# Nanobody replacements at the surface of TsaE

The target is TsaE, a bacterial protein involved in making the tRNA modification threonylcarbamoyladenosine. Its site combines a hydrophobic patch, exposed backbone groups and acidic side chains, spread over loops, strands and helices.

Target sequence: MIVFKQSLKISKEIYKSNSPSQTQKIAAGLAAKIKSGVIALTGSLGAGKTTFTQGFAKGLGITEKVASPTFMLIRQHPIPKLEKNLYHIDLYRLEDPIDIKSLGIEEIINNPENLSLIEWAEKIKDQLPQNTIFVNIKIIAGEKRVIEVESGLV

Starting nanobody sequence: QVQLQESGGGLVQAGGSLRLSCAASGRTSSIRAMGWFRQAPGKEREFVAAIYLETGRTKYVDSVKGRFTISRDNSKNTVYLEMNSLKPEDTAVYYCGAYVLDRSSGTRVTVENYWGQGTQVTVSS

Numbering runs sequentially along each chain and follows no antibody scheme. All structures and outcomes here are computed predictions, which real binding may not match.

In the starting design, the first reference, binder Phe37, Phe47 and Ala50 gather around target Phe71. CDR2 reaches target Glu95, Asp96 and Asp99, while CDR3 covers target Met72, Ile74 and Leu103 and hydrogen-bonds to the strands. Each candidate is made from the reference, the best design so far.

## 1. p.Arg57Tyr/p.Arg108Pro

Predicted affinity falls sharply with this pair. Binder Tyr57 hydrogen-bonds to target Asp96 and touches Ile98, but gives up arginine's salt bridges to Asp96 and Asp99. Binder Pro108 loses the hydrogen bond to the target Glu83 backbone and the contact with Lys84. Either replacement could be responsible, and neither is kept.

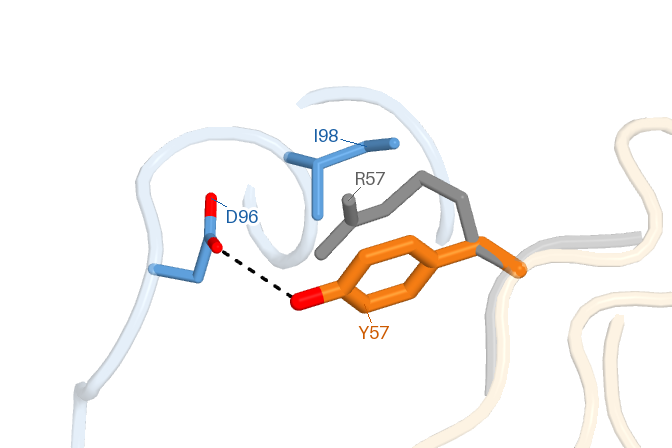
Close-up of p.Arg57Tyr by target Asp96 and Ile98, with the old binder laid onto the new pose (old side chain gray, new orange, target residues blue). The close-ups each come from a single predicted structure, whose polar contacts are dashed; the discussion ignores those that don't recur across predictions.

## 2. p.Tyr99Asp/p.Thr107Ile

The modelled interaction gets much weaker, and the reference stands. Binder Tyr99 lies against target Met72, Ile74 and Leu103 and hydrogen-bonds to the Leu103 backbone, whereas binder Thr107 only grazes target Asn111. The candidate cannot be placed reliably, but putting a charge into that hydrophobic patch is a plausible cost.

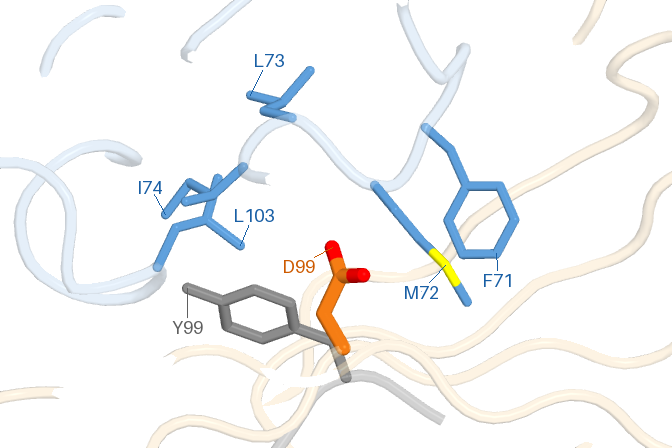
The p.Tyr99Asp replacement with target Phe71, Met72, Leu73, Ile74 and Leu103.

## 3. p.Gly35Leu/p.Tyr99Thr

This pair is predicted to destabilize the complex greatly and is dropped. Binder Leu35 adds packing against target Phe71 and Met72. The short binder Thr99 still touches target Leu103, but loses Met72, Ile74 and the backbone hydrogen bond, which may outweigh that gain.

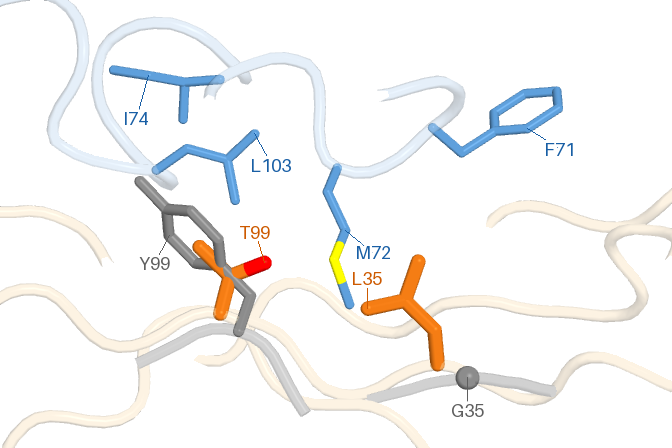
Both p.Tyr99Thr and p.Gly35Leu beside target Phe71, Met72, Ile74 and Leu103.

## 4. p.Leu101Trp/p.Thr110Asn

Predicted affinity rises, and both replacements enter the reference. Where leucine simply rests on target Gly104, binder Trp101 also hydrogen-bonds to its backbone and extends to Glu107. Binder Asn110 turns a glancing contact with target Gln76 into a hydrogen bond. The broader ring and the amide could both contribute.

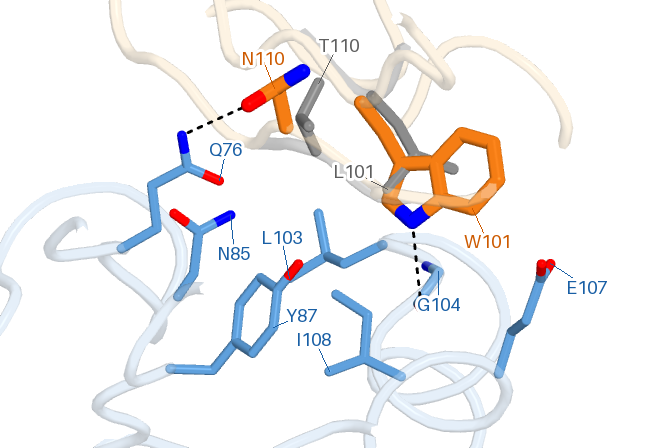
View of p.Leu101Trp and p.Thr110Asn among target residues including Gln76, Gly104 and Glu107.

## 5. p.Arg108Pro

On its own, this replacement makes the modelled interaction much weaker and is discarded. Binder Arg108's hydrogen bond to the target Glu83 backbone disappears, and proline only brushes target Asn85 and Tyr87. Binder Trp101 also loses its bond to target Gly104, suggesting that the rigid proline disturbs more of CDR3.

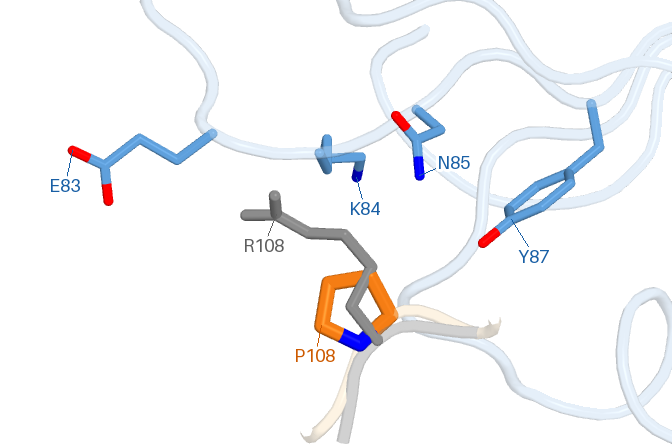
The p.Arg108Pro replacement near target Glu83, Lys84, Asn85 and Tyr87.

## 6. p.Tyr52Leu/p.Tyr99Gly

A steep fall in predicted affinity leaves the reference unchanged. Binder Tyr52 contacts target Met72, Asp99 and Leu103, while binder Tyr99 spans the hydrophobic patch. No dependable pose emerges without them, possibly because removing both rings leaves too little to cover target Leu103.

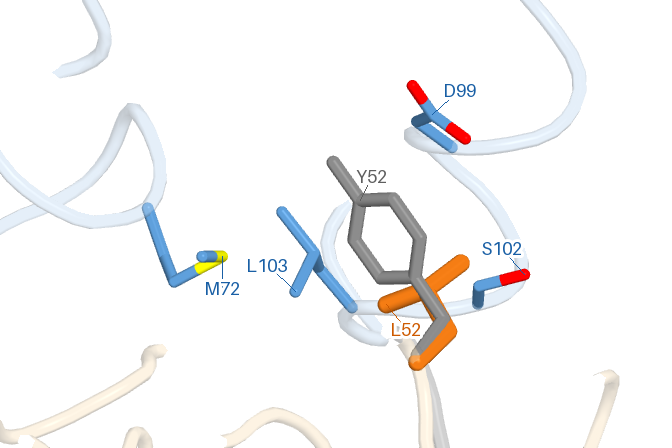
The p.Tyr52Leu variant laid onto the earlier design's pose, with target Met72, Asp99, Ser102 and Leu103.

## 7. p.Ala98Arg

Arginine here is predicted to destabilize the complex severely, so alanine stays. Binder Ala98 makes only marginal contact with target Phe71. The new arrangement is uncertain, but a long, charged side chain may not fit at the base of CDR3.

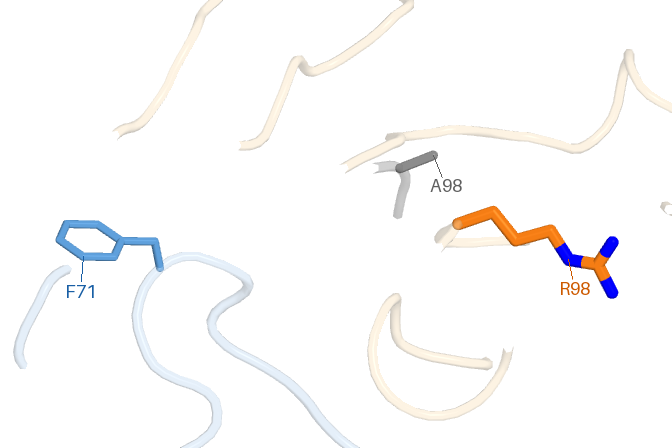
Close-up of p.Ala98Arg with target Phe71.

## 8. p.Gly35Tyr

The modelled interaction gets stronger, making this candidate the reference. Glycine scarcely reaches target Phe71, whereas binder Tyr35 rests against Met72. Binder Phe37 shifts from target Phe71 to Met72, and binder Trp115 joins it as Tyr99 lets go. Aromatic rings suit methionine's polarizable side chain, which may explain the gain.

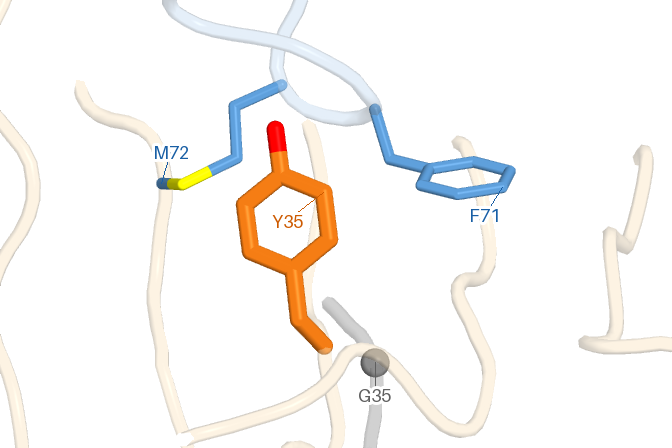
The p.Gly35Tyr replacement beside target Phe71 and Met72.

## 9. p.Ala33Val

Predicted affinity falls, and valine is not retained. Binder Ala33 skims target Leu103, while Val33 packs against Met72. However, binder Lys59 loses its hydrogen bond to the target Arg93 backbone and its contact with Glu95, so the added bulk may shift how the nanobody sits.

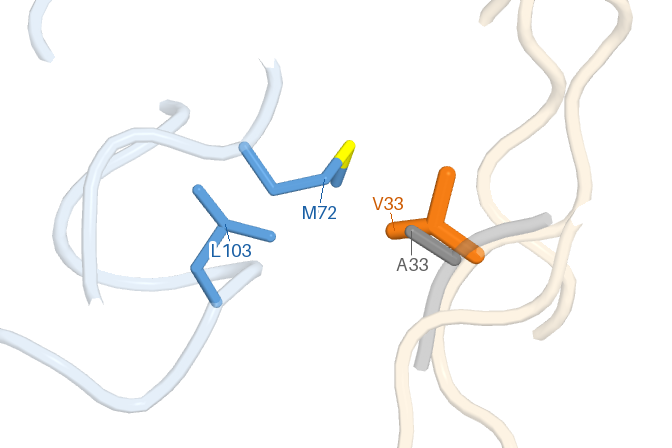
View of p.Ala33Val with target Met72 and Leu103.

## 10. p.Tyr52Arg

The modelled interaction becomes far weaker, and the reference holds. Binder Tyr52 lies across target Asp99 and Leu103; the arginine version has no trustworthy placement. Despite the nearby acid, this position seems to need ring packing more than positive charge.

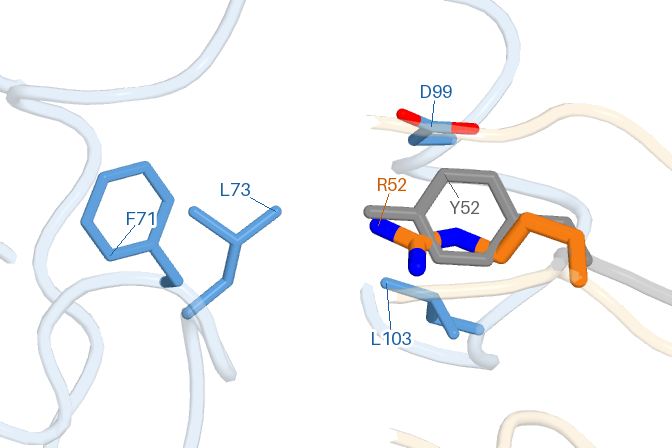
The p.Tyr52Arg replacement with target Phe71, Leu73, Asp99 and Leu103.

## 11. p.Tyr99Val/p.Asn110Leu

Predicted affinity falls a long way, and the pair is set aside. The new contacts are unresolved, but neither side chain can supply the hydrogen bonds that binder Tyr99 makes to the target Leu103 backbone and binder Asn110 to target Gln76. Hydrophobic character alone appears insufficient.

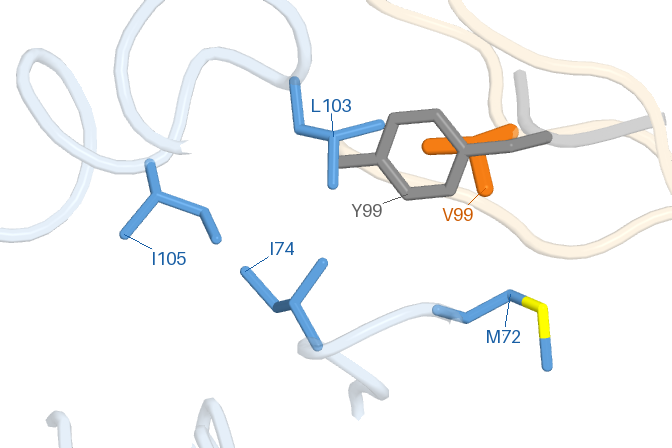
Close-up of p.Tyr99Val by target Met72, Ile74, Leu103 and Ile105.

## 12. p.Glu54Tyr

This replacement is predicted to destabilize the complex strongly and is not adopted. Both side chains only graze target Ser102. Elsewhere, binder Tyr52 gains a hydrogen bond to the target Phe71 backbone, and binder Lys59 a salt bridge to target Glu95. The contacts do not explain the loss.

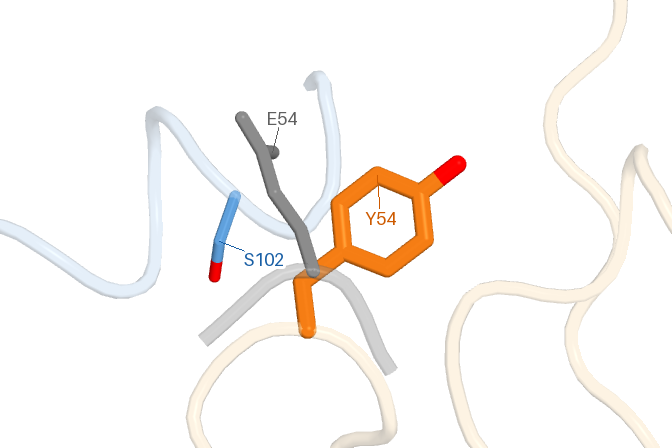
The p.Glu54Tyr replacement near target Ser102.

## 13. p.Arg57Lys/p.Asn113Arg

The result is a much weaker modelled interaction, so the reference remains. Binder Arg57 forms salt bridges with target Asp96 and Asp99, and binder Asn113 touches target Met72. Lysine may lack arginine's reach, or Arg113 may sit poorly beside methionine; the candidate gives no reliable structure to judge from.

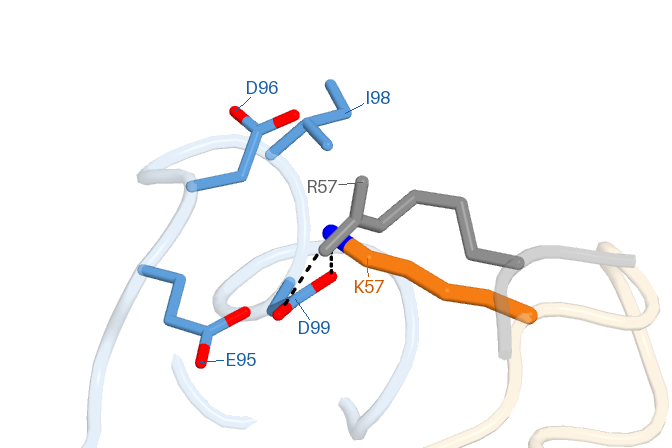
View of p.Arg57Lys with target Glu95, Asp96, Ile98 and Asp99.

## 14. p.Tyr99Asp/p.Thr107Ser

Predicted affinity falls heavily, and neither replacement carries forward. The binding geometry is uncertain. Serine retains a hydroxyl like that of binder Thr107, which now hydrogen-bonds to target Glu113, so suspicion rests mainly on exchanging binder Tyr99 for a charge beside target Ile74 and Leu103.

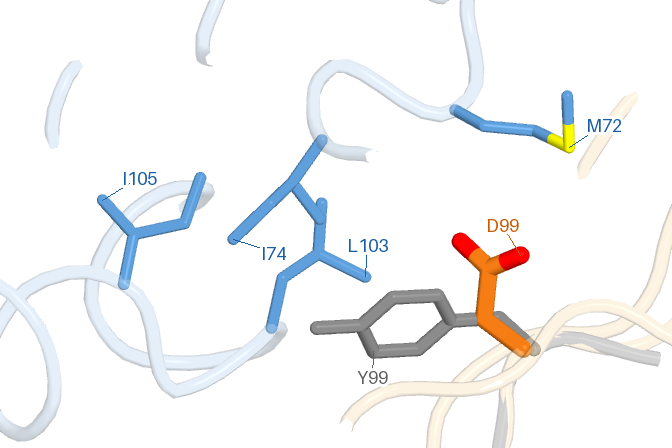
The p.Tyr99Asp replacement beside target Met72, Ile74, Leu103 and Ile105.

## 15. p.Tyr35Leu

With leucine the modelled interaction gets much weaker, so tyrosine stays. Binder Leu35 keeps contact with target Met72 and adds Phe71, while binder Arg32 leaves target Leu103. These changes hardly account for so large a loss, though aromatic shape may matter here.

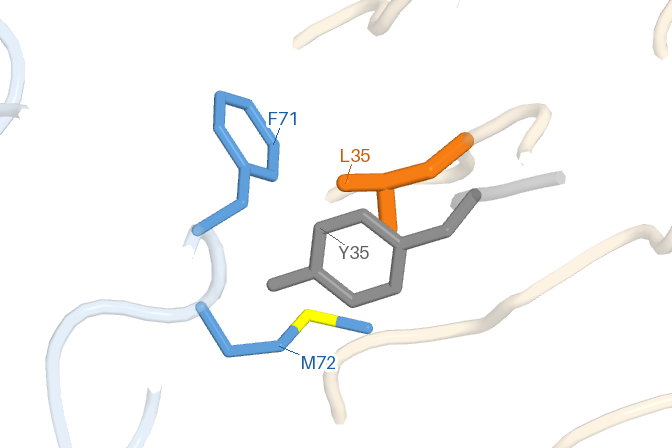
Close-up of p.Tyr35Leu with target Phe71 and Met72.

## 16. p.Trp101Tyr/p.Asn113Tyr

Together these replacements are predicted to stabilize the complex, and the candidate becomes the reference. Binder Tyr101 trades the hydrogen bond to the target Gly104 backbone for one to Glu107, and extends its packing to Leu103 and Ile108. Binder Tyr113 keeps asparagine's contact with target Met72 and adds hydrogen bonds to the Met72 and Ile74 backbone. Each tyrosine combines packing with polar bonding, and their contributions cannot be separated.

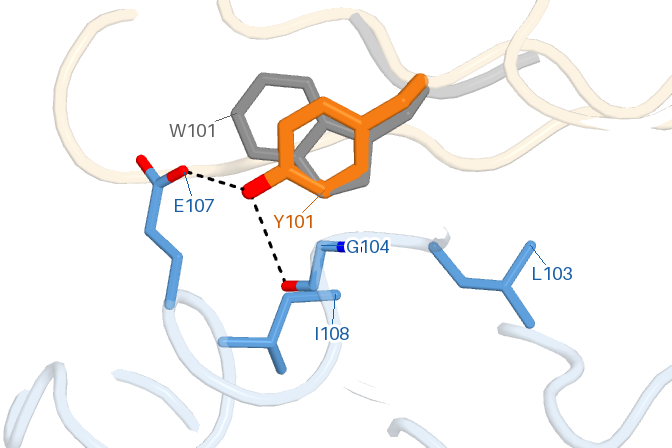
The p.Trp101Tyr replacement among target Leu103, Gly104, Glu107 and Ile108.

## 17. p.Thr107Val/p.Tyr113His

Predicted affinity is essentially unchanged, and the reference is kept. Binder Val107, like threonine, lies at the fringe near target Asn111. Binder His113 still rests on target Met72 but lacks tyrosine's backbone hydrogen bonds, suggesting that they are dispensable unless valine compensates.

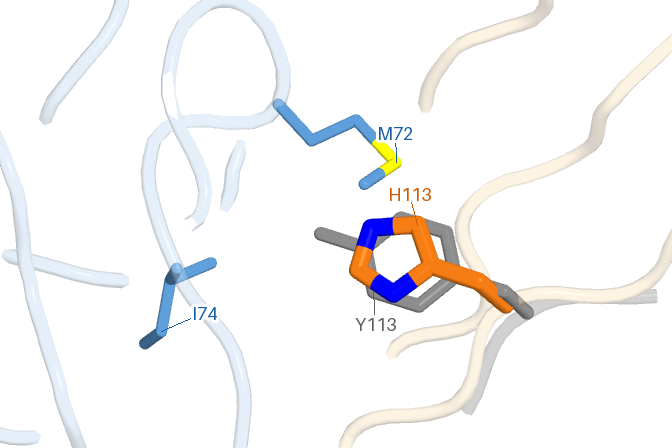
View of p.Tyr113His with target Met72 and Ile74.

## The resulting design

Candidate 16 is the best overall, carrying p.Gly35Tyr/p.Leu101Tyr/p.Thr110Asn/p.Asn113Tyr. Its modelled interaction is far stronger than the starting design's, and its interface is predicted with confidence.

Final nanobody sequence: QVQLQESGGGLVQAGGSLRLSCAASGRTSSIRAMYWFRQAPGKEREFVAAIYLETGRTKYVDSVKGRFTISRDNSKNTVYLEMNSLKPEDTAVYYCGAYVYDRSSGTRVNVEYYWGQGTQVTVSS

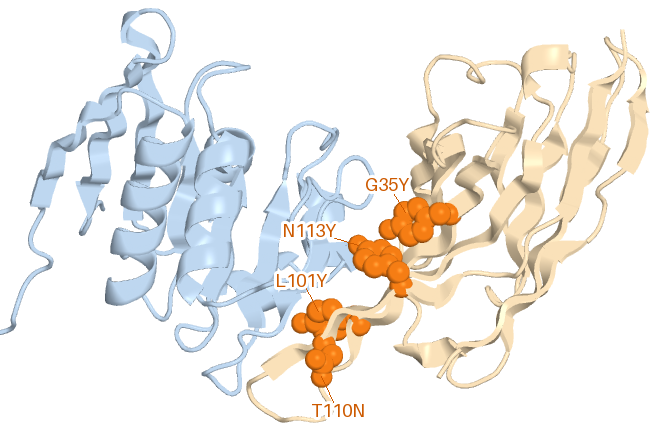
The whole final complex, with the target pale blue, the binder pale orange and side chains that differ from the start as orange spheres.

## What TsaE wants from a binder

The predictions favor aromatic side chains over the hydrophobic patch. Binder Tyr35, Phe37, Tyr113 and Trp115 surround target Met72, and histidine appears tolerable at 113. Binder Phe47 covers target Phe71, while binder Tyr52, Tyr99 and Tyr101 converge on target Leu103. Every candidate lacking Tyr99 fares much worse, although each also carries another replacement.

Around this core, the favored design uses polar partners. Binder Arg57 pairs with target Asp96 and Asp99, binder Arg103 with target Glu107, binder Arg108 with the target Glu83 backbone, and binder Asn110 with target Gln76.

On the binder, the predictions argue against proline at 108, arginine at 52 or 98, leucine at 35, valine at 33 and tyrosine at 54. Added contact alone is no guarantee: the modelled gains come with rings that extend the packing while the surrounding polar anchors stay in place.